# Mutating an antibody Fv against a DUF7768 protein

The target is a DUF7768 domain-containing protein from Lachnospiraceae: MLSGKKAYICSPLSAPEAREIHHNMYMARLYMGQMQLLYNCRAFAAHAYLPWMLDDSIPEERETALRIGLELMDLCSVLIICGRRVSSGMKGEIKEAFSRNMDVYWYDSEERPSELTAVQSWREEWDAL

The starting Fv, with its heavy chain (HC) and light chain (LC) each numbered sequentially: VH: QVQLLESGAVLARPGTSVKISCKASGFTSTNGIHHWVKQRPGQGLEWIGGNLQNPGLTMYDPKFQGRVTITADTSTSTVFMELSSLRSEDTAVYYCARPGEGLELYWGQGTLVTVSS VL: DIQMTQSPSSLSASVGDRVTITCKASQDIIRYLSWYQQKPEKAPKSLIYYAKYLEDGVPSRFSGSGSGTDYTLTISSLQPEDFATYYCLQEDVFSLTFGGGTKVEIK

All structures and effects on binding here are computed predictions, best read as informed guesses rather than measurements.

1. Problem: With leucine in place of LC Tyr32, does binding to the target go down? Solution: No, it is predicted to stay level. In CDR-L1, the tyrosine rests against target Arg29 and hydrogen-bonds to it and to the backbone of target Ala48. Leucine cannot make those bonds and leans on target Tyr49 instead. Nearby, LC Tyr49 gains a hydrogen bond to target His22 while LC Tyr50 loses one to target Trp52, so gains may offset losses. The starting design remains the best so far.

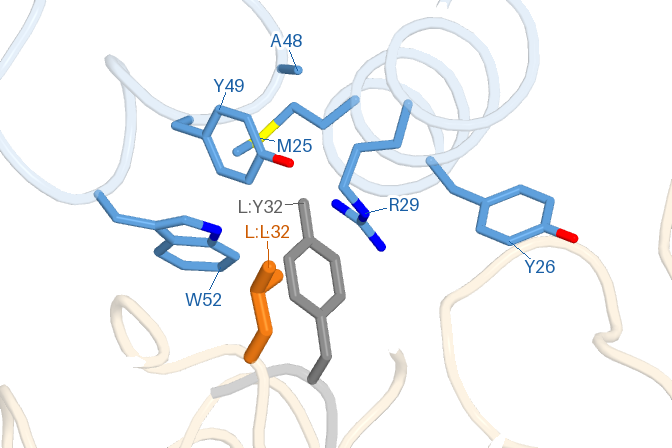
Leucine (orange) in place of LC Tyr32 (gray), with target residues in blue, including Arg29, Ala48, Tyr49 and Trp52. Each close-up shows one of several predicted models, with close polar atoms joined by dashes; a bond that most other predictions lack is treated as absent in the text.

2. Problem: Is alanine in place of LC Asp56 an upgrade? Solution: No, the prediction is more of a sidegrade. This CDR-L2 aspartate only grazes target Arg19, and alanine makes no lasting contact. An acid near an arginine can look valuable, but so loose a pairing probably contributes little. LC Tyr32 also loses its hydrogen bond to target Arg29, at no evident cost. The mutation is not kept.

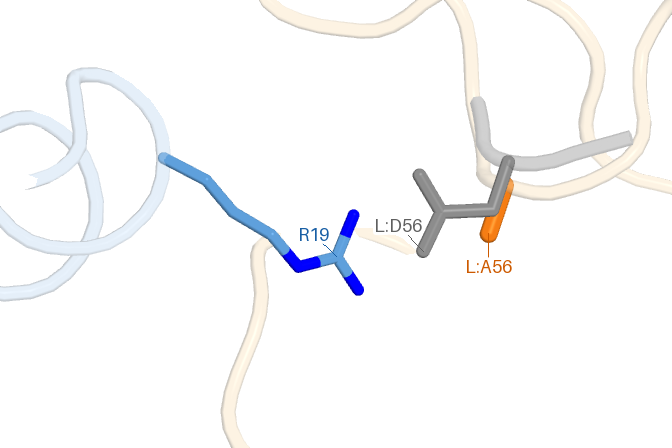
Alanine in place of LC Asp56, with target Arg19.

3. Problem: Is the interaction likely to be reinforced by lysine in place of HC Glu101 together with arginine in place of LC Tyr50? Solution: No, it is predicted to be undermined. Beforehand, the backbone of HC Glu101 in CDR-H3 hydrogen-bonds to target His23, and LC Tyr50 in CDR-L2 lies against target His22, Met25 and Trp52, hydrogen-bonding to the last. The mutant cannot be placed reliably on the target, so its contacts are unknown. Added positive charge may be unwelcome near target Arg19, but neither mutation can be blamed alone. Both are dropped.

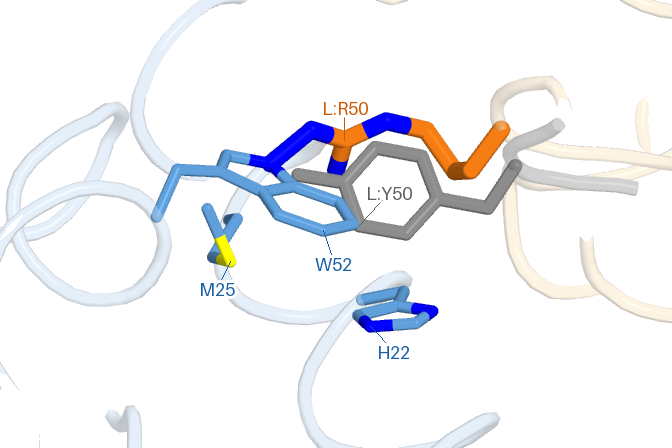
Arginine in place of LC Tyr50, with target His22, Met25 and Trp52.

4. Problem: Do valine in place of HC Leu57 and arginine in place of LC Tyr32 leave binding unchanged? Solution: Yes, modelled binding is about the same. In CDR-H2, the smaller valine preserves leucine's hydrophobic contact with target Leu37. The arginine gives up tyrosine's bonds to target Arg29 and Ala48 and merely brushes target Tyr49, again suggesting that those bonds are dispensable. Neither mutation is carried forward.

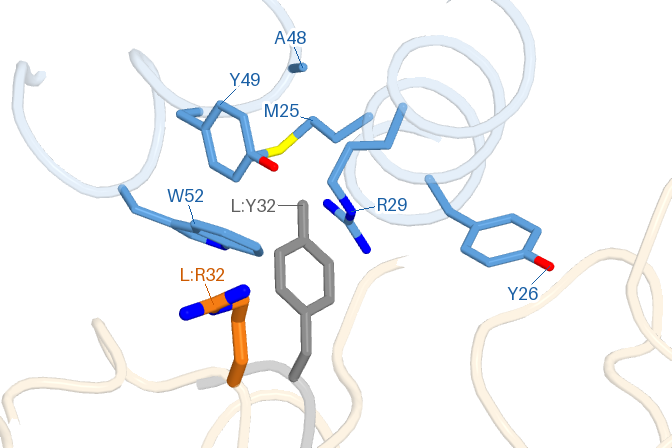
Arginine in place of LC Tyr32, with target Arg29, Ala48 and Tyr49.

5. Problem: Should we expect alanine in place of HC Pro55 to leave binding intact, or change it? Solution: Expect a change for the better. The CDR-H2 proline sits against target Leu38, whereas alanine only skims target Gln34, Leu38, Tyr107 and Ser114. The gains appear among its neighbours: the HC Asn54 backbone now hydrogen-bonds to target Ser114, and HC Leu57 reaches target Leu38. Removing the rigid proline ring may let the loop settle more favorably. That apparently outweighs losing the contact of HC Asn54 with target Pro113 and the hydrogen bonds of LC Tyr32 and LC Tyr50 to target Arg29 and Trp52, respectively. This mutant becomes the best design so far.

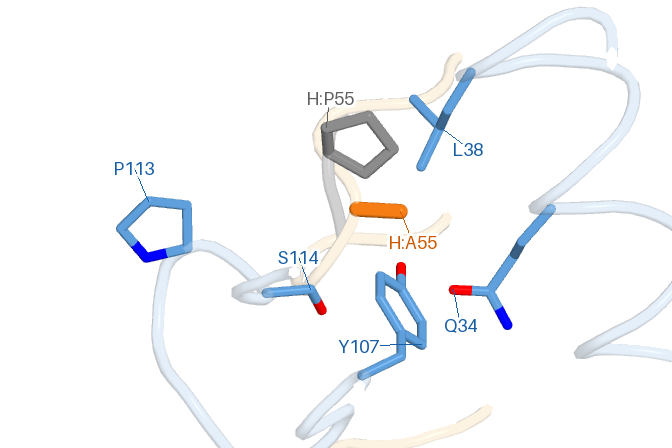
Alanine in place of HC Pro55, with target Gln34, Leu38, Tyr107, Pro113 and Ser114.

6. Problem: How does methionine in place of HC Ile33 look for binding? Solution: Unremarkable, with predicted binding unchanged. This CDR-H1 position trades a hydrophobic contact with target Leu30 for a hydrogen bond from its own backbone to target Tyr26, while the LC Glu91 backbone loses its bond to target Arg29. The exchange seems roughly even, and isoleucine stays.

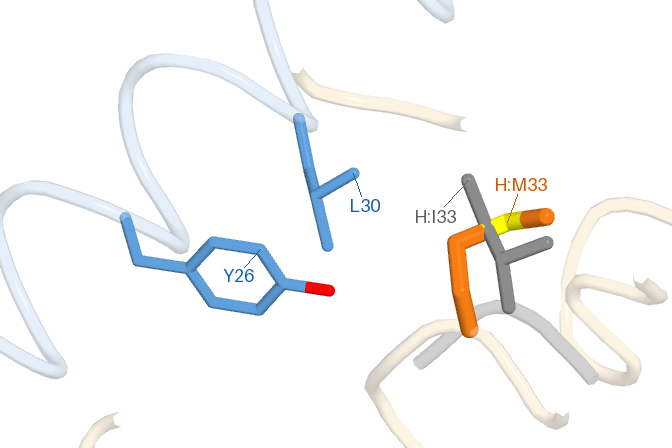
Methionine in place of HC Ile33, with target Tyr26 and Leu30.

7. Problem: With methionine in place of HC Leu103 and isoleucine in place of LC Tyr32, does binding drop? Solution: No, computed binding holds level. The CDR-H3 leucine presses on target Tyr26, while methionine makes only glancing contact with target His22, Tyr26 and Arg29. Isoleucine retains tyrosine's packing against target Arg29 and Tyr49 but loses the bond to target Ala48. Target Arg29 also switches hydrogen-bond partners, from the LC Glu91 backbone to LC Tyr50, which may cushion the change. Neither mutation is adopted.

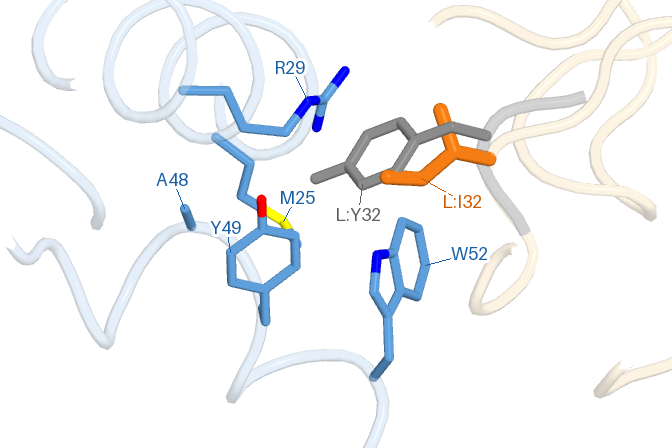
Isoleucine in place of LC Tyr32, with target Arg29, Ala48 and Tyr49.

8. Problem: Is methionine in place of LC Val93 an upgrade? Solution: No, it is modelled as a sidegrade. The CDR-L3 valine lightly touches target Arg29, Leu30 and Gly33. The longer methionine settles onto that glycine, where the missing side chain leaves room. Losses elsewhere may cancel the gain: LC Tyr50 and LC Tyr53 come off target His22, and the HC Glu101 backbone loses its bond to target His23. Valine stays.

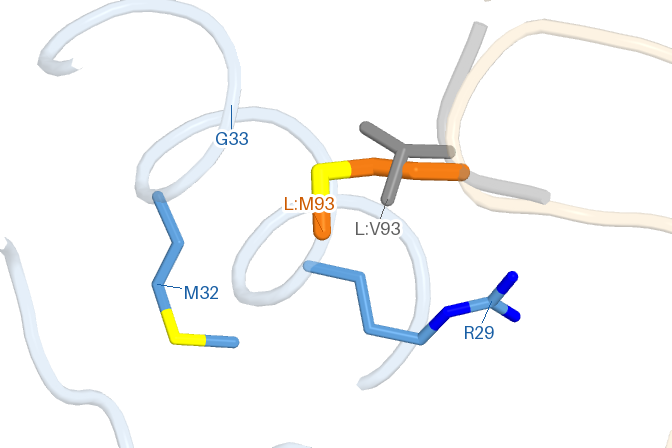
Methionine in place of LC Val93, with target Arg29, Met32 and Gly33.

9. Problem: Are tyrosines in place of both HC Gly32 and HC Leu105 likely to reinforce the interaction? Solution: Yes, it is predicted to be reinforced. The CDR-H1 glycine scarcely reaches target Tyr26, but tyrosine there nestles against target His23, Tyr26 and Met27 and hydrogen-bonds to the histidine. HC position 105, in CDR-H3, has no persistent target contact before or after. Elsewhere, HC Asn31 leaves target Met27 and LC Tyr32 gains contact with target Trp52. Filling empty space with an aromatic ring is a plausible explanation, although neither mutation is tested alone. Both join HC Ala55 in the best design so far.

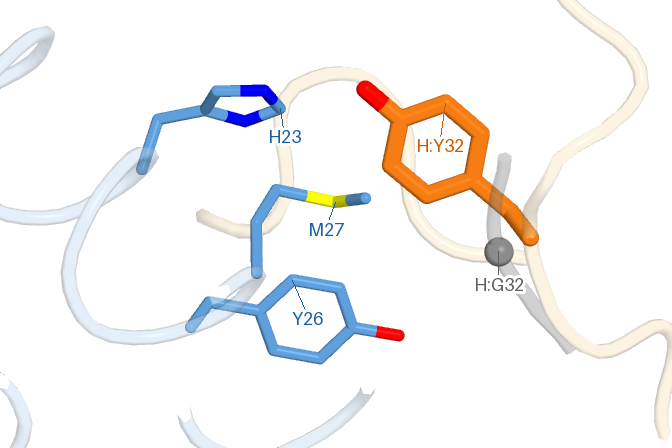
Tyrosine in place of HC Gly32, with target His23, Tyr26 and Met27.

10. Problem: Do phenylalanine in place of HC Leu52 and tyrosine in place of HC Asn54 leave binding unchanged? Solution: No, predicted binding falls sharply. In CDR-H2, leucine contacts target Leu30 and Gln34, and phenylalanine keeps only the former. The asparagine hydrogen-bonds to target Arg112, to the backbone of target Ser109 and, through its own backbone, to target Ser114. Tyrosine loses this network and simply rests on target Arg112. HC Thr30 also lets go of that arginine, although HC Thr74 bonds to it and LC Val93 gains packing on target Arg29 and Leu30. The rings may be too bulky for this loop's fit, but their effects cannot be separated. Both are discarded.

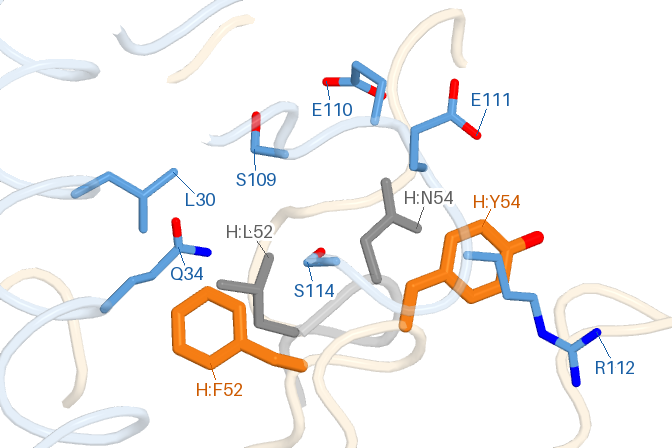
Tyrosine in place of HC Asn54 and phenylalanine in place of HC Leu52, with target Leu30, Gln34, Ser109, Arg112 and Ser114.

11. Problem: Should we expect isoleucine in place of LC Tyr50 to leave binding intact, or change it? Solution: Expect it to remain intact. Isoleucine covers target His22 and Trp52 as tyrosine does, suggesting that hydrophobic bulk suffices here. LC Tyr53 shifts from target His22 to Ala18, and LC Val93 gains contact with target Arg29 and Leu30. With no net advantage, tyrosine stays.

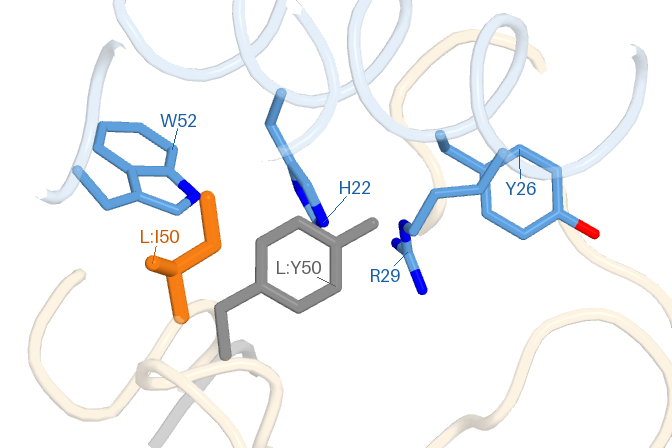
Isoleucine in place of LC Tyr50, with target His22, Tyr26, Arg29 and Trp52.

12. Problem: How does threonine in place of HC Asn54 look for binding? Solution: Poor, as modelled binding deteriorates. Threonine sits against target Ser109 but reproduces none of asparagine's hydrogen bonds to target Ser109, Arg112 and Ser114. HC Thr30 also loses target Arg112, and HC Asn31 shifts its packing from target Ser109 to Glu110. HC Ala55 picks up target Gln34 and a bond to target Ser114, apparently too little to compensate. Polarity alone seems insufficient, and the amide's reach and geometry probably matter. Asparagine stays.

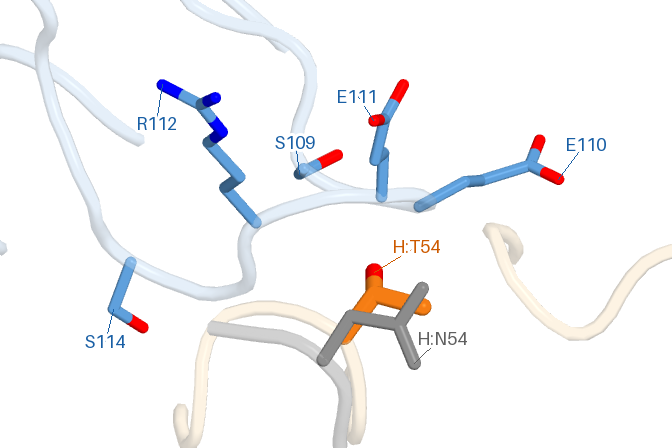
Threonine in place of HC Asn54, with target Ser109, Glu110, Arg112 and Ser114.

13. Problem: With aspartate in place of LC Glu91, does binding go down? Solution: No, it is predicted to go up instead. The shorter CDR-L3 acid keeps the hydrogen bond from its backbone to target Arg29 but no longer lies against target Tyr26. HC Pro99 now meets that ring, HC Ala55 packs against target Leu38, and HC Glu101 forms a salt bridge with target Arg84. Meanwhile, HC Thr30 loses target Arg112 and HC Leu52 loses target Leu30. Aspartate adds no contact itself, so the benefit may come from letting the heavy chain seat better. This mutant becomes the best design so far.

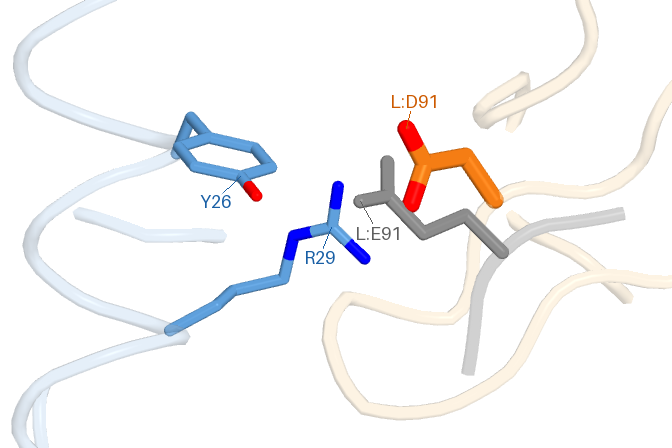
Aspartate in place of LC Glu91, with target Tyr26 and Arg29.

14. Problem: Is alanine in place of HC Asn31, with isoleucine in place of HC Leu103, an upgrade? Solution: No, the computed result is a sidegrade. In CDR-H1, alanine forfeits asparagine's hydrogen bond to target Ser109 but lies against target Ser109 and Glu110. Isoleucine keeps leucine's contacts with target His22 and His23, though not Tyr26. Elsewhere, HC Thr30 bonds to target Arg112, HC Glu101 exchanges its salt bridge for a backbone bond to target His23, and HC Gly102 loses a bond to target Arg19. These shifts seem to balance, and neither mutation is kept.

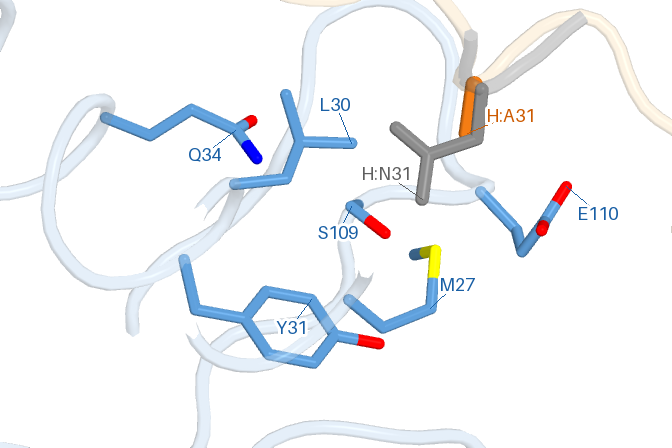
Alanine in place of HC Asn31, with target Met27, Ser109 and Glu110.

The best design overall has tyrosines in place of HC Gly32 and HC Leu105, alanine in place of HC Pro55 and aspartate in place of LC Glu91. It is predicted to bind far better than the start.

Its sequence: VH: QVQLLESGAVLARPGTSVKISCKASGFTSTNYIHHWVKQRPGQGLEWIGGNLQNAGLTMYDPKFQGRVTITADTSTSTVFMELSSLRSEDTAVYYCARPGEGLEYYWGQGTLVTVSS VL: DIQMTQSPSSLSASVGDRVTITCKASQDIIRYLSWYQQKPEKAPKSLIYYAKYLEDGVPSRFSGSGSGTDYTLTISSLQPEDFATYYCLQDDVFSLTFGGGTKVEIK

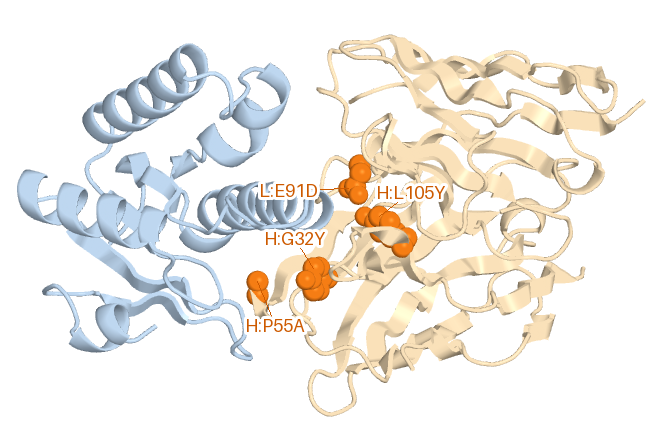
The final complex, with the target pale blue, the binder pale orange and side chains that differ from the start as orange spheres.

The predictions favor a binder that covers the target's helical surface while hydrogen-bonding to its loop from Ser109 to Ser114. At that loop, they favor the amide of HC Asn54, with a small alanine beside it at HC 55. Against target His23, Tyr26 and Met27, they favor tyrosine at HC 32, tested only alongside HC Tyr105. At LC 91, they prefer the shorter acid. The modelled interface also uses HC Glu104 and LC Glu55 to pair with target Arg19, and LC Phe94 to cover target Leu30, Gly33 and Leu37, though these positions are never varied.

LC 32, LC 50, LC 93, HC 33, HC 57 and HC 103 accept the other hydrophobic side chains tried, without predicted gain. The predictions argue against threonine at HC 54, against pairing HC Lys101 with LC Arg50, and most strongly against putting large aromatic rings at HC 52 and HC 54 together.